Nanobody substitutions against an RpiR-type helix-turn-helix protein

The target was an HTH rpiR-type domain-containing protein from Bacillales, possibly a single domain of it. The site combined a helical surface with the loop at the end of the chain.

Target sequence: MTLNEQIKAKYIRLSKGQKIVAQYIIKQPKKITTESIARISEEIGVSESTIVRFCYAIDVNGFAALQERLRQDLKNPQVQQVESVLW

Starting nanobody (VHH): QVQLQESGGGLVQAGGSLRLSCTASGRTYSIDATGWFRQAPGKDREFVAAISSSGRKTDNAGSVKGRFTISRDNAKNTVYLQMNSLKPEDTAVYYCAAQPVFLGLAAEFYDYWGQGTQVTVSS

Residues were numbered sequentially along each chain, without an antibody scheme. The target's helices presented K8, Y11, I12, K19, I20, Q23, I26, K27, E43 and I44, and its tail carried E83, L86 and W87. In the starting binder, CDR1 reached K27, E43, I44 and W87, CDR2 lay against the tail, and CDR3 spanned the helices and W87. All structures and binding outcomes here were computed, not measured.

1. A33L+R56G was predicted to be advantageous relative to the start and became the running best. In CDR1, L33 met target W87 as alanine had, but with more nonpolar surface to offer the indole. CDR2 position 56 had no lasting contact in either form. Binder A50 left W87, while binder Q1, K57 and P100 gained hydrogen bonds to target I44, L86 and K27, respectively. A better fit around W87 was plausible, but neither substitution was tested alone.

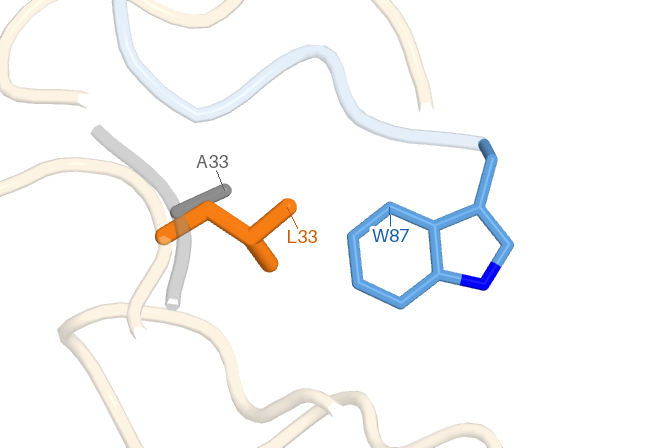
A33L beside target W87, with the old side chain gray, the new one orange and the target blue. Each close-up shows one of several predicted models, with close polar atoms joined by dashes; only those that persist from model to model count as bonds in the text.

2. Adding S53N gave a mutant expected to be a stronger binder, and it was carried forward. S53 in CDR2 had made no stable contact, and the longer asparagine only grazed target E83. Binder S30 also gained a hydrogen bond to target K27, so the benefit may have come indirectly, through the seating of CDR1.

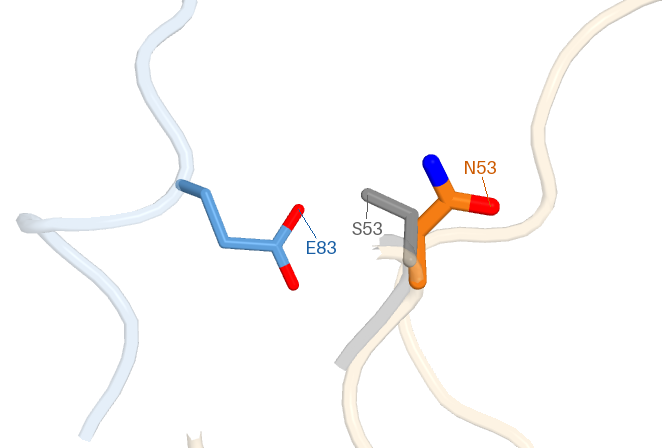
S53N near target E83.

3. L105V+A107E, both in CDR3, was predicted to be damaging and was dropped. L105 had rested against target W87, a contact the shorter valine did not keep. Position 107 stayed clear of the target as either alanine or glutamate. Reduced cover of the tryptophan was the likelier cause, although L105V was not isolated.

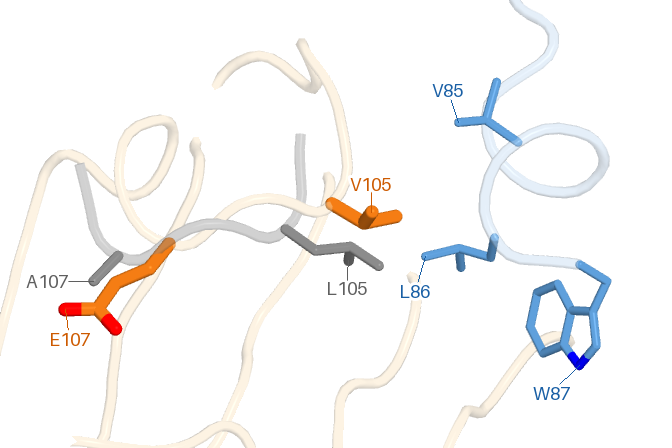
L105V+A107E with target V85, L86 and W87.

4. The L33Q+L105F mutant was expected to be a much weaker binder than the running best. Both new side chains still lay against target W87, and binder V101 gained contact with target Y11. However, CDR1 lost the hydrogen bonds from Y29 to target Q23 and from S30 to target K27. A polar amide or a bulky ring beside W87 may have displaced that loop.

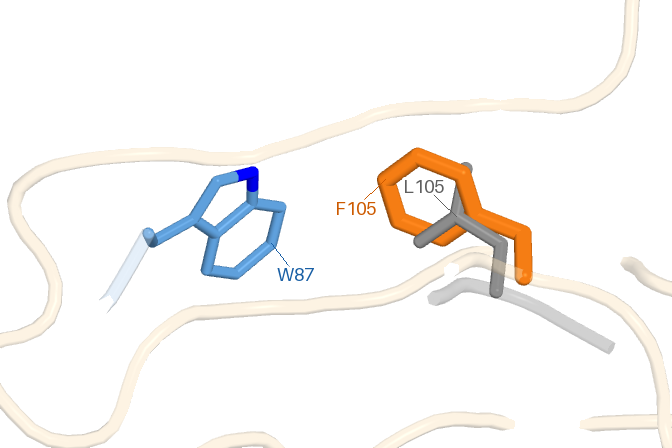
L105F beside target W87.

5. D59M+L103D was predicted to be severely damaging. D59 in CDR2 had touched target W87, and L103 in CDR3 had nestled against target K8 and Y11. The mutant could not be placed reliably, leaving its contacts unknown. Aspartate might seem a good partner for K8, but a lysine's hydrocarbon stem and a tyrosine ring can form a nonpolar patch that would suit leucine better. The share of D59M remained unresolved.

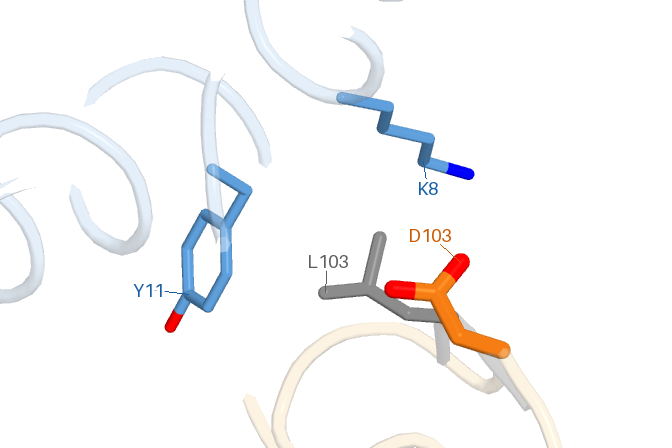
L103D with target K8 and Y11, the mutant overlaid on the earlier design's pose.

6. For V101T+L105M, the prediction was a far weaker binder. In CDR3, V101 had sat among target K8, Q23 and I26, and L105 against W87. No dependable binding arrangement emerged for the mutant. Threonine may have put a hydroxyl where a methyl was preferred, or flexible methionine may have held the tryptophan less well.

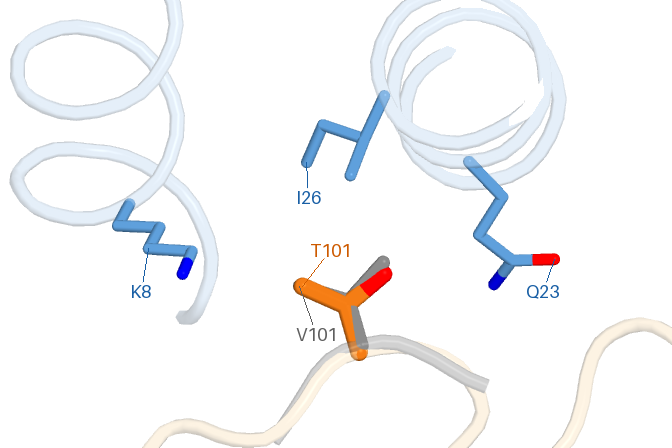
V101T among target K8, Q23 and I26.

7. The CDR1 pair Y29N+D32E was predicted to be strongly damaging. Y29 had hydrogen-bonded to target Q23 and lain along K27, and asparagine did neither. E32 still touched K27 but lacked the salt bridge of D32. Binder Q1 lost its contacts and S30 a hydrogen bond. New CDR3 contacts with target K8, I12 and K27 apparently did not make up for the loosened CDR1.

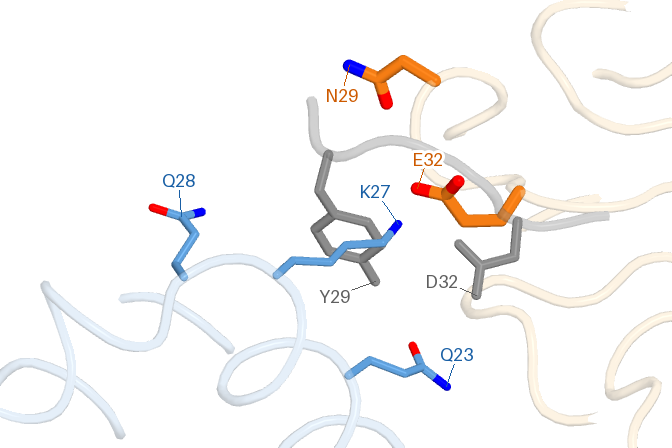
Y29N+D32E with target Q23, K27 and Q28.

8. L33Y was expected to make a much weaker binder. The CDR1 leucine had leaned on target W87, whereas the tyrosine mutant had no trustworthy position on the target. Alanine, leucine and glutamine had all made this contact, which suggested that a large, rigid ring overfilled the space.

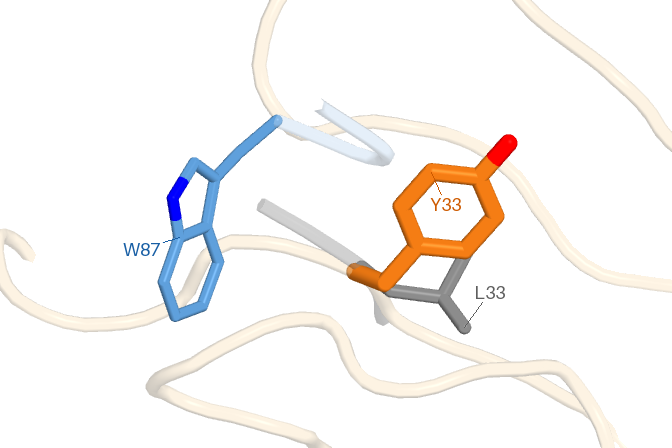
L33Y beside target W87.

9. S52P+D111N was predicted to be highly damaging. S52 in CDR2 had hydrogen-bonded to target E83, while D111 in CDR3 had hydrogen-bonded to target Y11 and Q23 and formed a salt bridge with K19. The mutant gave no reliable complex. Proline removed a hydroxyl and constrained the backbone, and asparagine removed a charge, so this pair alone could not identify the cause.

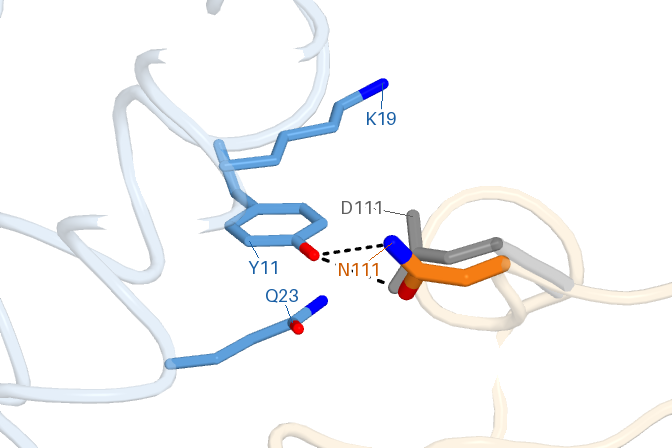
D111N with target Y11, K19 and Q23.

10. F102L+L103I, in CDR3, was predicted to be tolerated, about level with the running best, and was not adopted. I103 kept the packing against target K8 and Y11. F102 had covered target L86 and W87, whereas L102 only brushed K8 and L86, and binder K57 lost a hydrogen bond to the W87 backbone. The contacts did not explain why these losses cost so little.

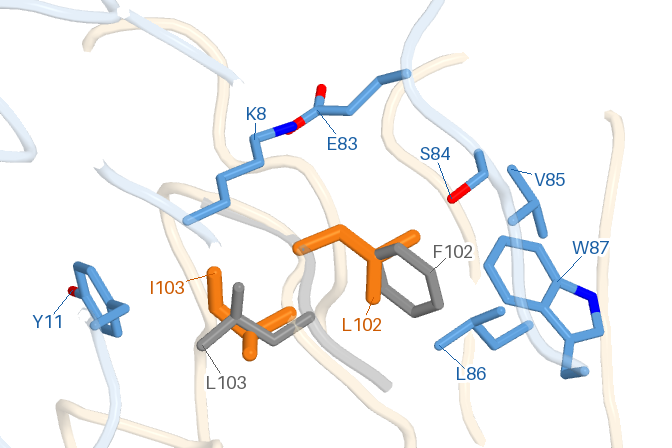
F102L+L103I with target K8, Y11 and E83 through W87.

11. With R27W+S54N, the nanobody was expected to be a weaker binder. R27 in CDR1 had lain against target I44, and S54 in CDR2 had touched target E83 and bonded to it through the backbone. Neither replacement held a contact, and binder Q1 came away from target I20 and I44. Either substitution may have fitted its edge of the site poorly.

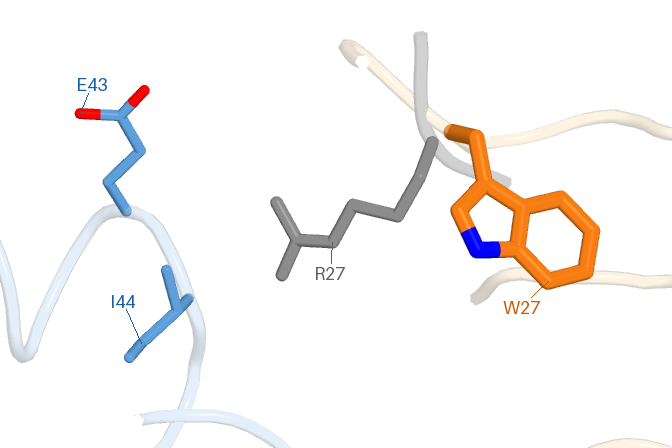
R27W near target E43 and I44.

12. P100E alone was predicted to be severely damaging. This CDR3 proline had pressed against target Q23 while its backbone hydrogen-bonded to K27. With glutamate, the binder's placement became uncertain, despite the nearby positive charge. The proline ring probably supplied both a compact packing surface and a restraint on the loop's shape.

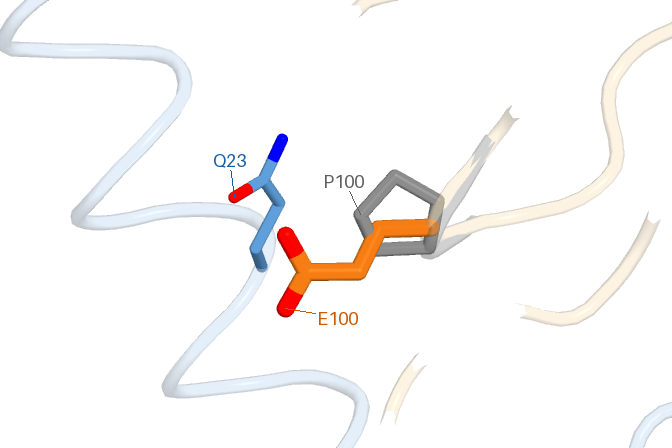
P100E beside target Q23.

13. D111E gave a mutant expected to be a weaker binder. Glutamate kept this CDR3 position's hydrogen bonds to target Y11 and Q23 and its packing with Y11, but not the K19 salt bridge. Target Q23 also lost a hydrogen bond with binder Y29 and packing with binder Y112. With the charge unchanged, the extra methylene appeared to disturb a closely spaced polar network.

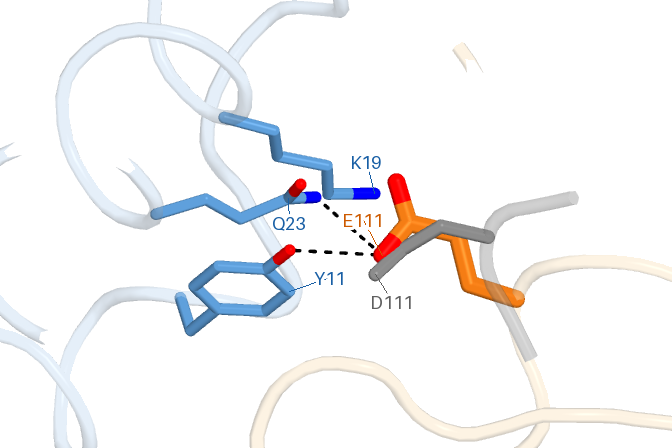
D111E with target Y11, K19 and Q23.

14. On its own, D111N was predicted to be very damaging. The aspartate's contacts with target Y11, K19 and Q23 gave way to a complex too uncertain to interpret, so this substitution was enough to account for mutant 9. Neutral asparagine fared worse than the longer glutamate, suggesting that negative charge mattered most here and length second.

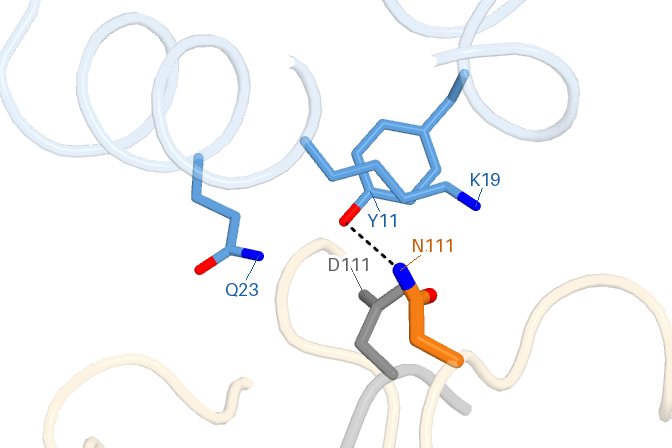
The single substitution D111N with target Y11, K19 and Q23.

15. The S30E mutant was expected to be a far weaker binder. S30 in CDR1 had held target K27 with both backbone and side-chain hydrogen bonds, whereas glutamate only skimmed the lysine. Binder Y29, D111 and Y112 each lost an interaction with target Q23 as well. The small serine seemed to permit a close approach that an opposite charge could not replace.

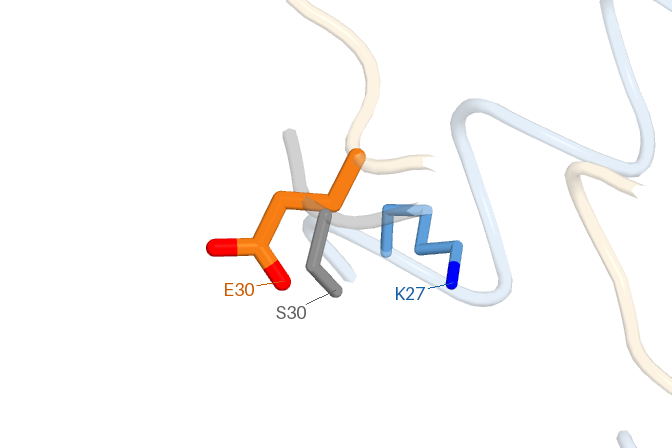
S30E beside target K27.

16. F102V+Y112F, both in CDR3, was predicted to be strongly damaging. V102 still reached target W87 but no longer L86. F112, lacking the hydroxyl, lost both its hydrogen bond and its packing with target Q23. Binder Q1 and Y29 also lost interactions, though V101 and E108 picked up target K27 and I12. The earlier tolerance of leucine at 102 cast suspicion on Y112F, without excluding harm from valine.

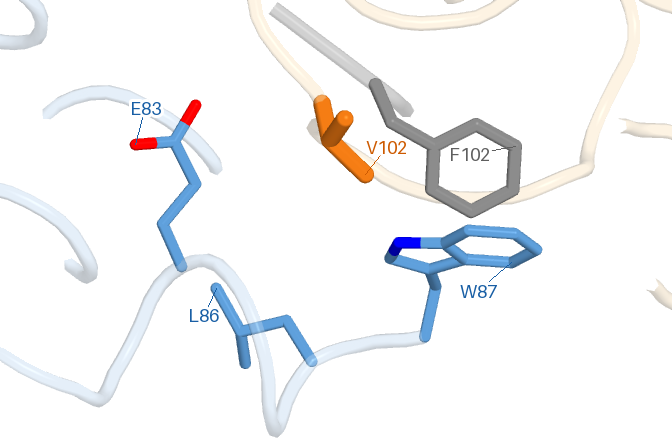
F102V with target E83, L86 and W87.

17. D32E by itself was expected to yield a much weaker binder. The CDR1 salt bridge to target K27 disappeared, and glutamate made only glancing contact with I26. Binder Q1, Y29 and S30 each lost a hydrogen bond. The longer side chain probably misplaced the carboxylate, and this substitution could have explained mutant 7 without Y29N.

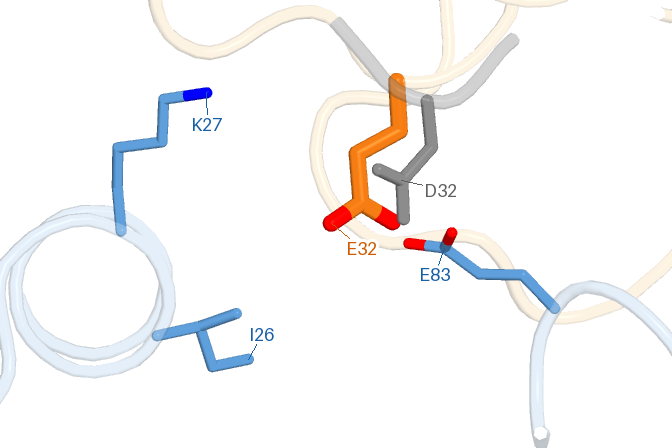
D32E with target I26, K27 and E83.

18. L103I+A107E, in CDR3, was predicted to be advantageous and became the running best. I103 lay against target K8 and Y11 as leucine had, and position 107 had no persistent contact before or after, so the contacts left the gain unexplained. Added negative charge might have suited the lysine-rich site, but neither substitution was isolated. The result did point further toward L105V as the problem in mutant 3.

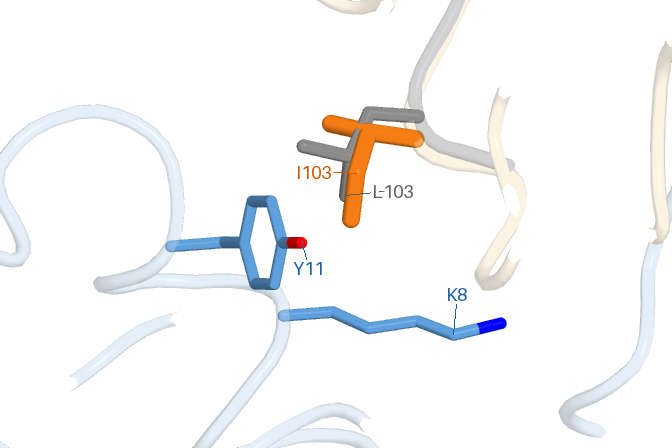
L103I against target K8 and Y11.

19. L33Y, repeated on the new running best, was predicted to be severely damaging. The binder shifted on the target, and the CDR1 tyrosine lost the leucine's contact with target W87. Binder K57 and F102 also stopped packing there, and Q1 lost its bond to target I44. Although binder V101 gained target Y11 and D111 regained a K19 salt bridge, the ring again appeared too bulky for the space beside W87.

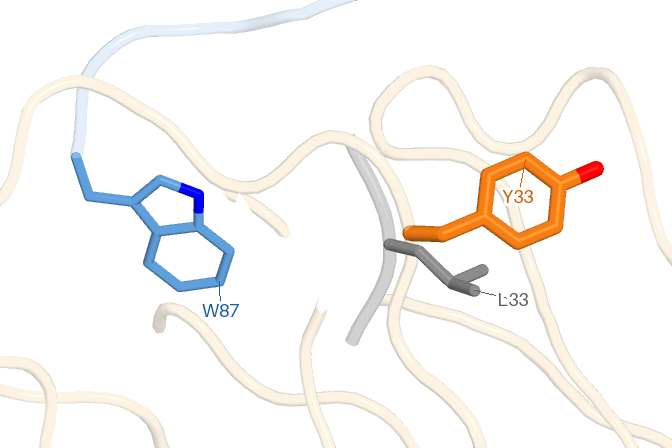
L33Y with target W87.

The best design overall carried A33L+S53N+R56G+L103I+A107E, from mutants 1, 2 and 18. It was expected to be a far stronger binder than the start, and its interface was modelled with confidence.

Final sequence: QVQLQESGGGLVQAGGSLRLSCTASGRTYSIDLTGWFRQAPGKDREFVAAISNSGGKTDNAGSVKGRFTISRDNAKNTVYLQMNSLKPEDTAVYYCAAQPVFIGLAEEFYDYWGQGTQVTVSS

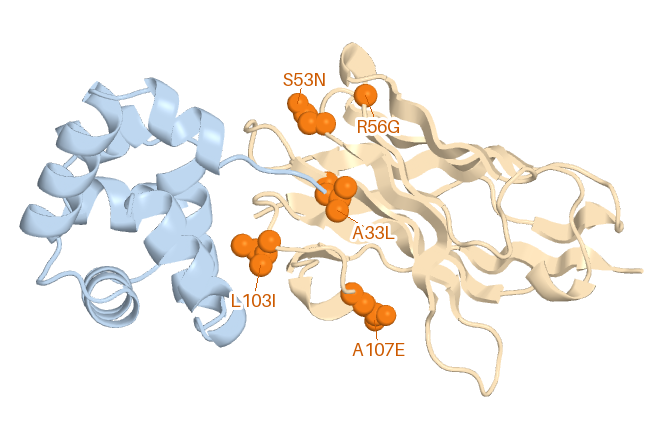
The final complex, with the target pale blue, the binder pale orange and side chains that differ from the start as orange spheres.

The predictions favored nonpolar cover of two target patches. At the tail, W87 was surrounded by binder L33, K57, F102 and L105, with leucine the best-supported choice at 33 and 105 and some latitude at 102. On the helices, binder V101 and an isoleucine or leucine at 103 covered target K8, Y11 and I26, while binder F109 met I12.

They also favored precisely sized polar partners. Target K27 was held by binder S30, D32 and the backbone of P100, and target Q23 by binder Y29, D111 and Y112. Aspartate was preferred at both 32 and 111, although the final model lacked the salt bridge from D111 to target K19. Binder Q1 and R27 held the edge around target I20, E43 and I44.

The clearest substitutions to avoid were tyrosine at binder position 33, asparagine at 111, and glutamate at 30, 32, 100 or 111. Paired substitutions argued less firmly against polar residues at 33, 101 and 103, replacing L105, or removing the Y112 hydroxyl. Despite the target's many lysines, the only added acid to be retained sat outside the direct contacts.